Side-Chain Substitutions in an Antibody Fv Directed at Glutaredoxin-C13

The target was Glutaredoxin-C13 from Arabidopsis thaliana: MDKVMRMSSEKGVVIFTKSSCCLCYAVQILFRDLRVQPTIHEIDNDPDCREIEKALLRLGCSTAVPAVFVGGKLVGSTNEVMSLHLSGSLVPLIKPYQSILY

The starting Fv, with heavy chain (HC) and light chain (LC) each numbered sequentially, was: VH: EVQLVESGGGLVKPGGSLKLSCAASGFTFSDYWMSWVRQTPEKRLELVAHIEFDDSNKYYPDTVKGRFTISRDNAKNTLYLQMSSLKSEDTAMYYCTRTQGYLNAMSYWGQGTTLTVSS VL: DIVMTQSHKFMSTSVGDRVSITCKASQDIHIWVAWYQQRPGQSPKLLIYSLIIRHTGVPDRFTGSGSGTDFTFTISSVQAEDLAVYYCQQAGSSLLTFGGGTKLEIK

Backbone model:
Amino acid sequence: MDKVMRMSSEKGVVIFTKSSCCLCYAVQILFRDLRVQPTIHEIDNDPDCREIEKALLRLGCSTAVPAVFVGGKLVGSTNEVMSLHLSGSLVPLIKPYQSILY
Amino acid sequence: EVQLVESGGGLVKPGGSLKLSCAASGFTFSDYWMSWVRQTPEKRLELVAHIEFDDSNKYYPDTVKGRFTISRDNAKNTLYLQMSSLKSEDTAMYYCTRTQGYLNAMSYWGQGTTLTVSS
Amino acid sequence: DIVMTQSHKFMSTSVGDRVSITCKASQDIHIWVAWYQQRPGQSPKLLIYSLIIRHTGVPDRFTGSGSGTDFTFTISSVQAEDLAVYYCQQAGSSLLTFGGGTKLEIK
């Protein structure tokens, strides 16, 4: 639990992923298209993978991955992130962390 | 079925003490953050205490800090609120609530127990 | 502390109408707002959290919107059972605070 809290409290957008997860890839592409470089924690290589998954579910994720945190607060998994994006609410949330690129 | 049942409310004189209990059932108690929220006679809702998965991390507003102590016994599926130095402003219905992790929203509420602080 | 203000204490509506309840935060809380319903004689019930996300079992007619400091809770087609007080709550800081409530009356 403490490990997940430290990992999720990093600045900006933090995404917990697994390499075999198609929805994790889709969420990563979304943030990169929105000009954010998320911190990716790919948990399948972590010796604590199972405990990280349990912690993410206890924190309120609907699935253990993808789990998306913005500014240290849990946003949710794929469905929650996509719902916020489609409603126009995701961009204002992540704006402080966007790269200024032209 | 998720159930939260508060008990221990009553009439207390100013400066007195009282301990509230909340019995939880229908879910894995240790997997959830818990809070006490009170509703004043004016129907205003106020957080009075918040506790994470165990007794390590507790949070209080300034209005009750130093007077109220939240605790939990995960083996007994029970949440507690120890109140001391009670004031008339503490008169309210006290709800036990279940919080889902970092979402900081109270997903389930008990039926409440009433505290009256009066001379 | 973040103050949550619901400017209308009372609103009157009819079954089938669309109604919106507003809530203003004293500082930017981004998307971190929740909405609760309290029916007469009952405990509060969570409807919406994280601005737009409906809690399990909450009907589609309940929606949330807004951002920053200005938030709106909407019932798209009011039902008779929607007679209740509605509270907003900020989760932008660790010390959660609630709006004063808006009582919805059904004709």

All structures and binding outcomes described here are predictions, with no experimental measurements behind them.

The first design combined HC Q100->W with LC I53->R. In the starting Fv, which served as the initial template, HC Q100 lay against target G60 and LC I53 against target E80. The short version for this pair was a prediction of weaker binding. No reliable pose emerged, so there was no evidence that the arginine paired with E80, and neither substitution could be blamed alone. Both were dropped.

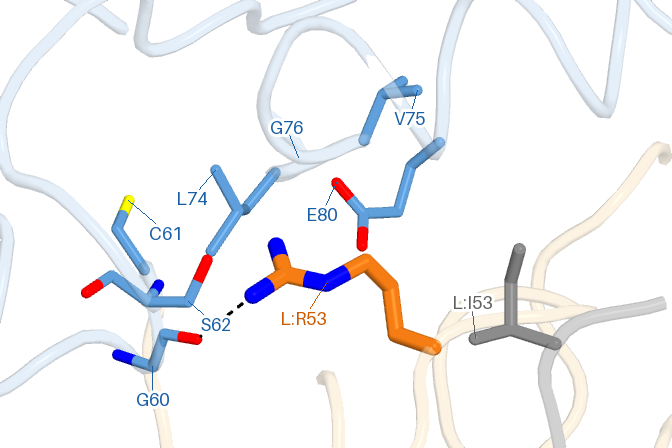
LC I53->R near target L74, V75 and E80, with the old side chain in gray, the new one in orange and target residues in blue. The close-ups each come from a single predicted structure, whose polar contacts are dashed; the text counts only contacts that most of the models share.

Next came LC I52->L and LC G92->Y. The isoleucine rested on target S83 and L84, while the glycine only grazed target K73. Together the substitutions were predicted to improve binding, and this design became the template. LC L52 kept the same partners, and LC Y92 lay against K73 and hydrogen-bonded to it through its own backbone. Nearby, LC A91 lost its bond to K73, while LC W32 left target V75 and gained a bond to the backbone of target L74. A ring covering the lysine's hydrocarbon stem may have helped, although neither substitution was tried alone.

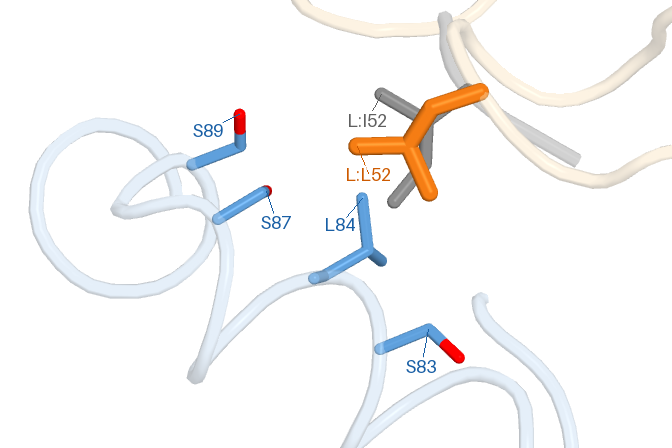
LC I52->L beside target S83 and L84.

HC S30->T, HC G101->A and LC Y92->T were then introduced together. The backbone of HC S30 bonded to target R58, HC G101 brushed target R58 and L59, and LC Y92 covered target K73. Judged against the template, the predicted effect on binding was a large reduction, and the design was discarded. The complex could not be modelled with confidence. Removing the ring or enlarging the glycine might have been responsible, but the three effects were inseparable.

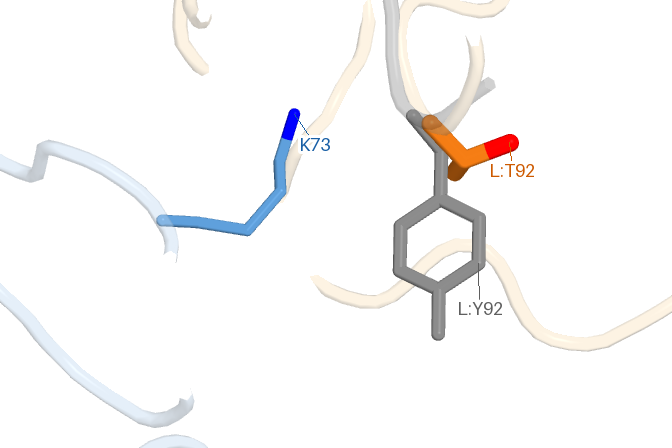
LC Y92->T beside target K73.

The single substitution LC I53->F replaced a CDR-L2 side chain that touched only target E80. This design came out ahead in the predictions and became the template. The phenylalanine reached target E80, S83 and L84, while LC L52 gave up S83 and HC L103 lost contact with target L74. The broad ring probably covered more of this helical surface than isoleucine could.

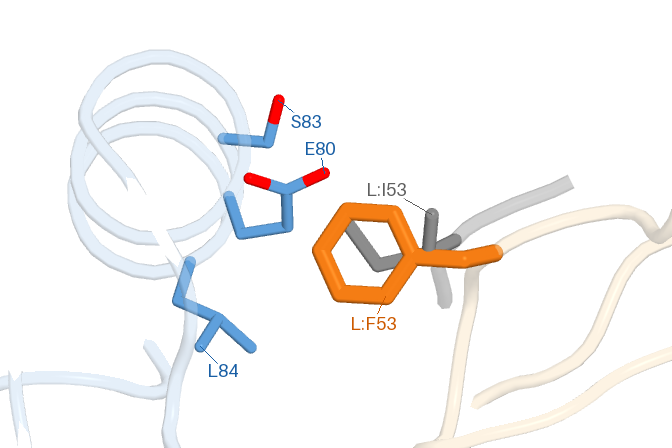
LC I53->F beside target E80, S83 and L84.

The following design carried HC F53->Y, HC Y102->L and LC L96->S. HC F53 touched target M1, R58 and L59. HC Y102 lay among target M5, L59, F69 and L74, with a backbone-to-backbone hydrogen bond to L59, and LC L96 had no lasting target contact. The combination was expected to improve binding, and all three were carried forward. HC Y53 traded its L59 contact for a hydrogen bond to the R58 backbone. HC L102 kept M5, L59 and the backbone bond, and LC S96 stayed clear of the target. HC L103 regained L74, while HC Q100 lost contact with target G60 and a bond to the backbone of target L57. This mixture of gains and losses pointed to no single cause.

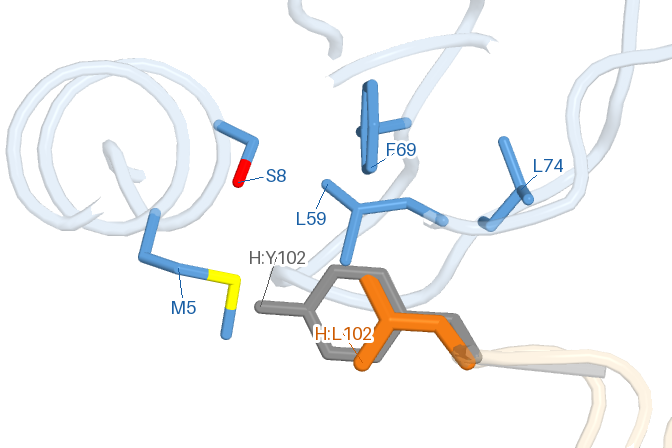
HC Y102->L among target M5, L59, F69 and L74.

HC D31->E was paired with LC I31->N. The aspartate lay against target R58 and formed a salt bridge with it, and the isoleucine rested on target L84. In short, much worse binding was likely, and the template was retained. Both new residues kept the same partners, so the contacts did not explain the loss. A polar amide may have suited the leucine surface poorly, or the longer acid may have strained the salt bridge.

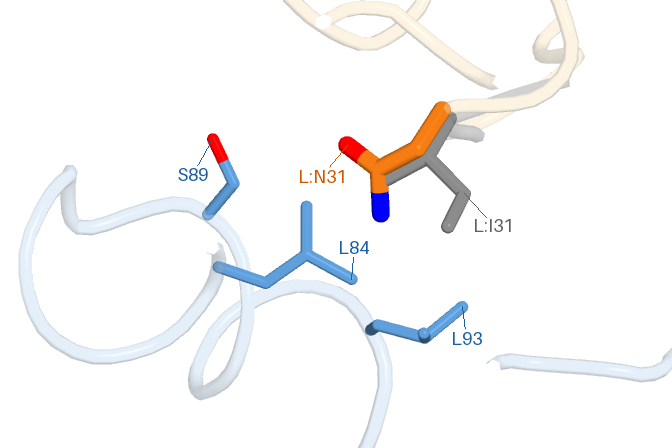
LC I31->N near target L84, S89 and L93.

HC Y53->D put a small acid in place of the CDR-H2 ring that touched target M1 and R58 and bonded to the R58 backbone. Predicted binding held about level, and the template stayed as it was. The aspartate scarcely reached either residue and made no salt bridge. The tyrosine's contacts therefore seemed to contribute little net benefit.

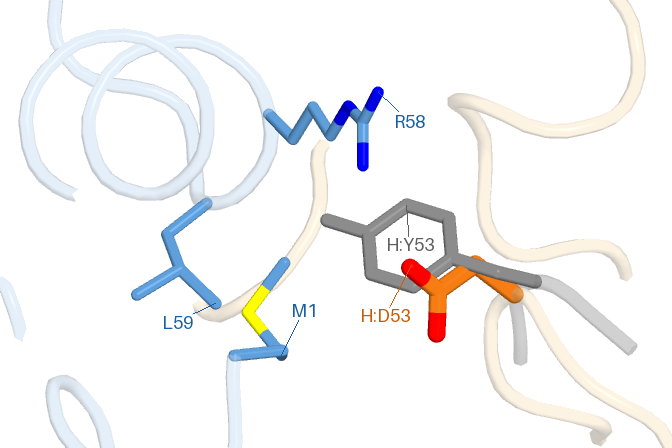
HC Y53->D near target M1, R58 and L59.

HC L103->N exchanged the CDR-H3 leucine resting on target L74 for a polar residue of similar size. Its computed effect on binding was a steep decline, and it was not kept. The asparagine hardly touched L74, and target M1 passed from HC Y53 to HC D31. The hydrogen bonds from HC L102 to target L59 and from LC W32 to target L74 both disappeared. The leucine-to-leucine contact had apparently helped to seat both chains.

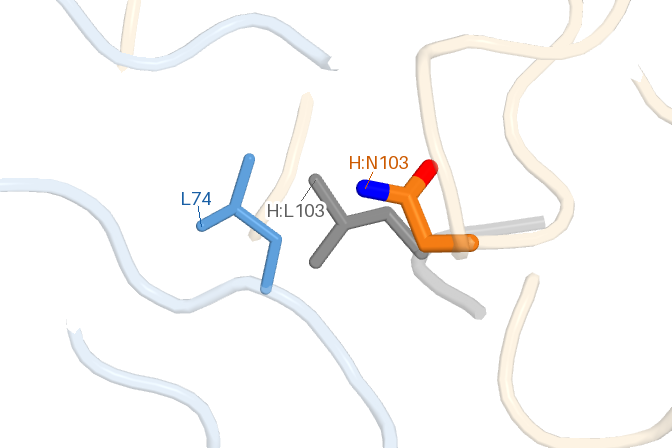
HC L103->N beside target L74, with the old binder superimposed on the new pose.

Another design combined HC G101->R, HC L102->M and LC Y92->H. The glycine skimmed target R58 and L59, the leucine touched target M5 and L59 and bonded to the L59 backbone, and the tyrosine lay along target K73. The predictions placed it far behind the template, which was retained. No dependable pose was found. An arginine might have been crowded or repelled near R58, but any of the three substitutions could have contributed.

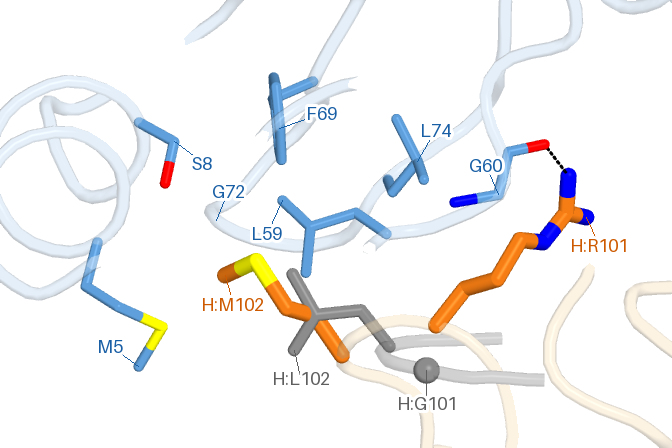
HC L102->M and HC G101->R near target M5, L59, G60, F69 and L74.

HC L103->F placed an aromatic ring at the position that contacted target L74. It was expected to weaken binding and was set aside. The ring touched target G60, L74 and V75, and HC L102 also reached L74, but LC F53 lost target S83. The extra bulk may have displaced the neighboring light chain, offsetting the wider contact.

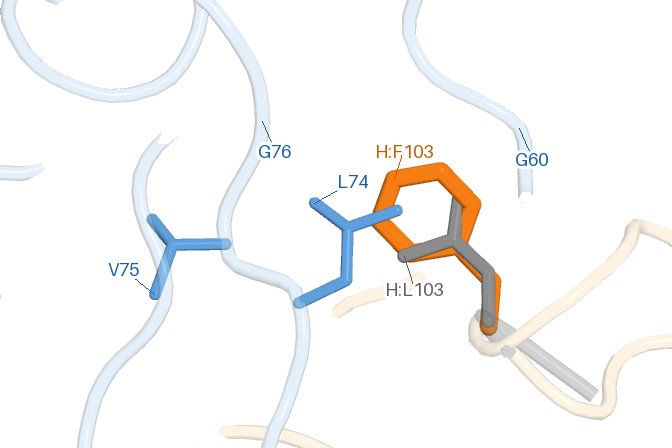
HC L103->F among target G60, L74 and V75.

HC L102->I moved the branch point of a side chain that lay against target M5 and L59. The prediction here was poorer binding, so leucine remained. Isoleucine preserved the backbone bond to L59, but its side chain left M5 and L59 for target F69 and L74. Since the original tyrosine had touched all four, the loss of M5 and L59 was the more plausible cause.

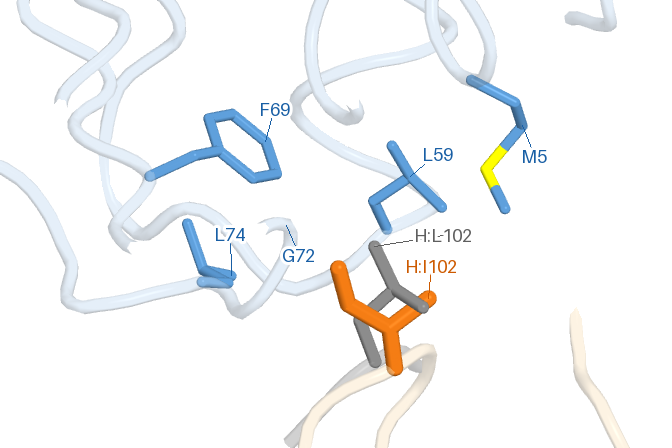
HC L102->I among target M5, L59, F69 and L74.

HC Y53->S removed the ring that met target M1 and R58, along with its bond to the R58 backbone. Binding was predicted to hold roughly steady, and the template was unchanged. The serine made no persistent contact with the target. As with aspartate, the result suggested that the interface did not depend on this tyrosine.

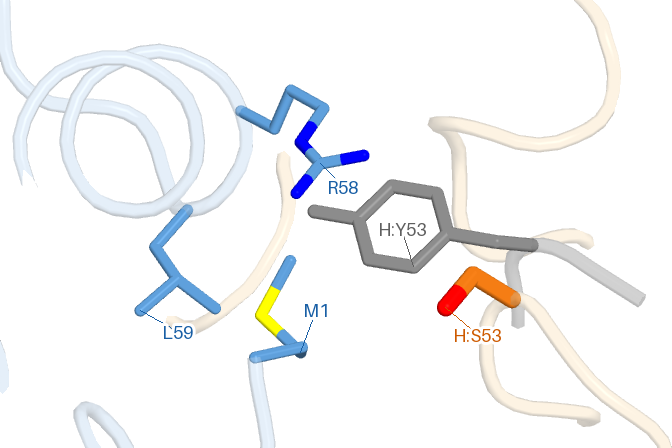
HC Y53->S near target M1, R58 and L59.

HC G101->V added a branched side chain where glycine had only brushed target R58 and L59. Relative to the template, the modelled effect was weaker binding, and glycine was kept. Valine reached target M5 and L59, but the backbone bond of HC L102 switched from L59 to target K73. LC W32 also lost its bond to target L74, and LC F53 left target S83. The loop probably needed the small size or flexibility of glycine, consistent with the designs containing alanine or arginine here.

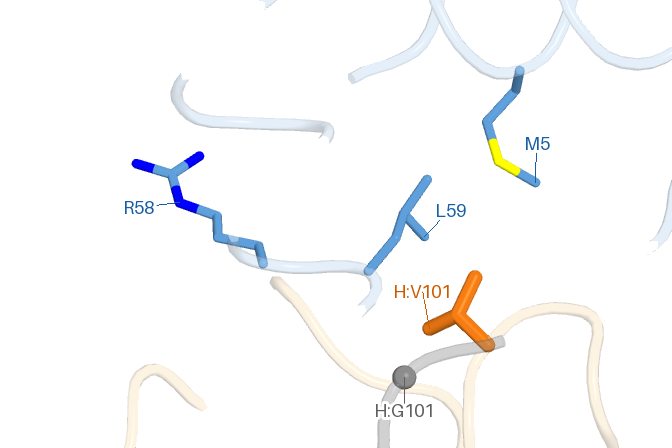
HC G101->V beside target M5, R58 and L59.

HC L103->I set an isomer of leucine against target L74. This design was expected to finish behind the template and was not adopted. The isoleucine kept L74, and both it and HC Q100 gained target G60, so lost contacts offered no explanation. Taken with asparagine and phenylalanine, it suggested that the site favored leucine's shape as well as its hydrophobicity.

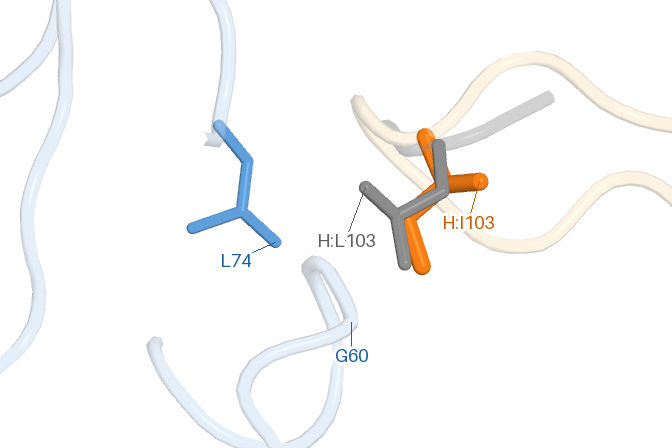
HC L103->I beside target G60 and L74.

HC Y53->W enlarged the ring that contacted target M1 and R58 and bonded to the R58 backbone. It was predicted to improve binding and became the template. Tryptophan gave up M1 and the hydrogen bond and lay against R58 and target L59, while HC L102 lost target M5. Its broad face probably covered the arginine and leucine well enough to add a benefit that tyrosine, aspartate and serine had not supplied.

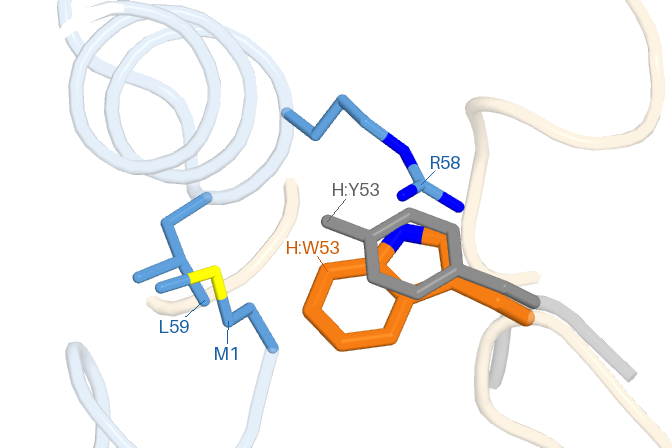
HC Y53->W near target M1, R58 and L59.

This was the best design overall, with a confidently modelled interface and far better predicted binding than the starting Fv. Its net substitutions were HC F53->W, HC Y102->L, LC I52->L, LC I53->F, LC G92->Y and LC L96->S, giving the sequence: VH: EVQLVESGGGLVKPGGSLKLSCAASGFTFSDYWMSWVRQTPEKRLELVAHIEWDDSNKYYPDTVKGRFTISRDNAKNTLYLQMSSLKSEDTAMYYCTRTQGLLNAMSYWGQGTTLTVSS VL: DIVMTQSHKFMSTSVGDRVSITCKASQDIHIWVAWYQQRPGQSPKLLIYSLLFRHTGVPDRFTGSGSGTDFTFTISSVQAEDLAVYYCQQAYSSLSTFGGGTKLEIK

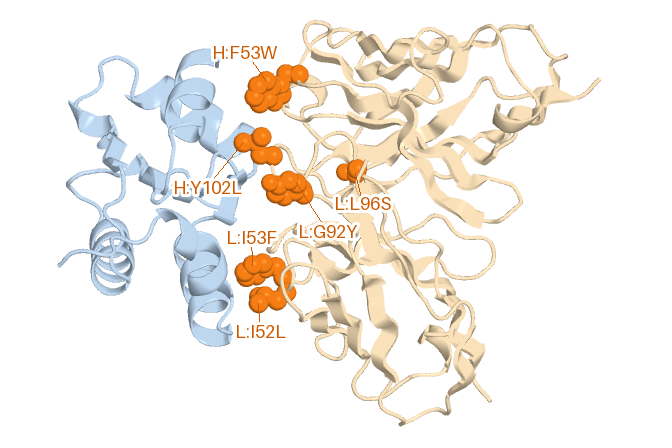
The whole final complex, with the target in pale blue, the binder in pale orange and side chains that differ from the start as orange spheres.

The predictions favored a binder that covered three parts of the target. At target R58 and L59, they favored tryptophan at HC 53 and leucine at HC 102, supported by HC W33, the HC D31 salt bridge and backbone bonds from HC S30 and L102. At target K73 and L74, they favored leucine at HC 103, flanked by the aromatic LC W32 and Y92. Along the helical surface of target E80, S83, L84 and L93, they favored phenylalanine at LC 53, with the nonpolar LC I31 and L52 on L84 and LC H30 and W32 on L93.

The predictions argued against a side chain at HC 101, a polar, bulkier or beta-branched residue at HC 103, and isoleucine at HC 102. Replacing LC Y92, either residue 31 or HC Q100 also appeared risky, although those substitutions were tried only in combinations. Added contacts were generally favored only when the hydrogen bonds to the backbones of target L59 and L74, and the packing around them, were left intact.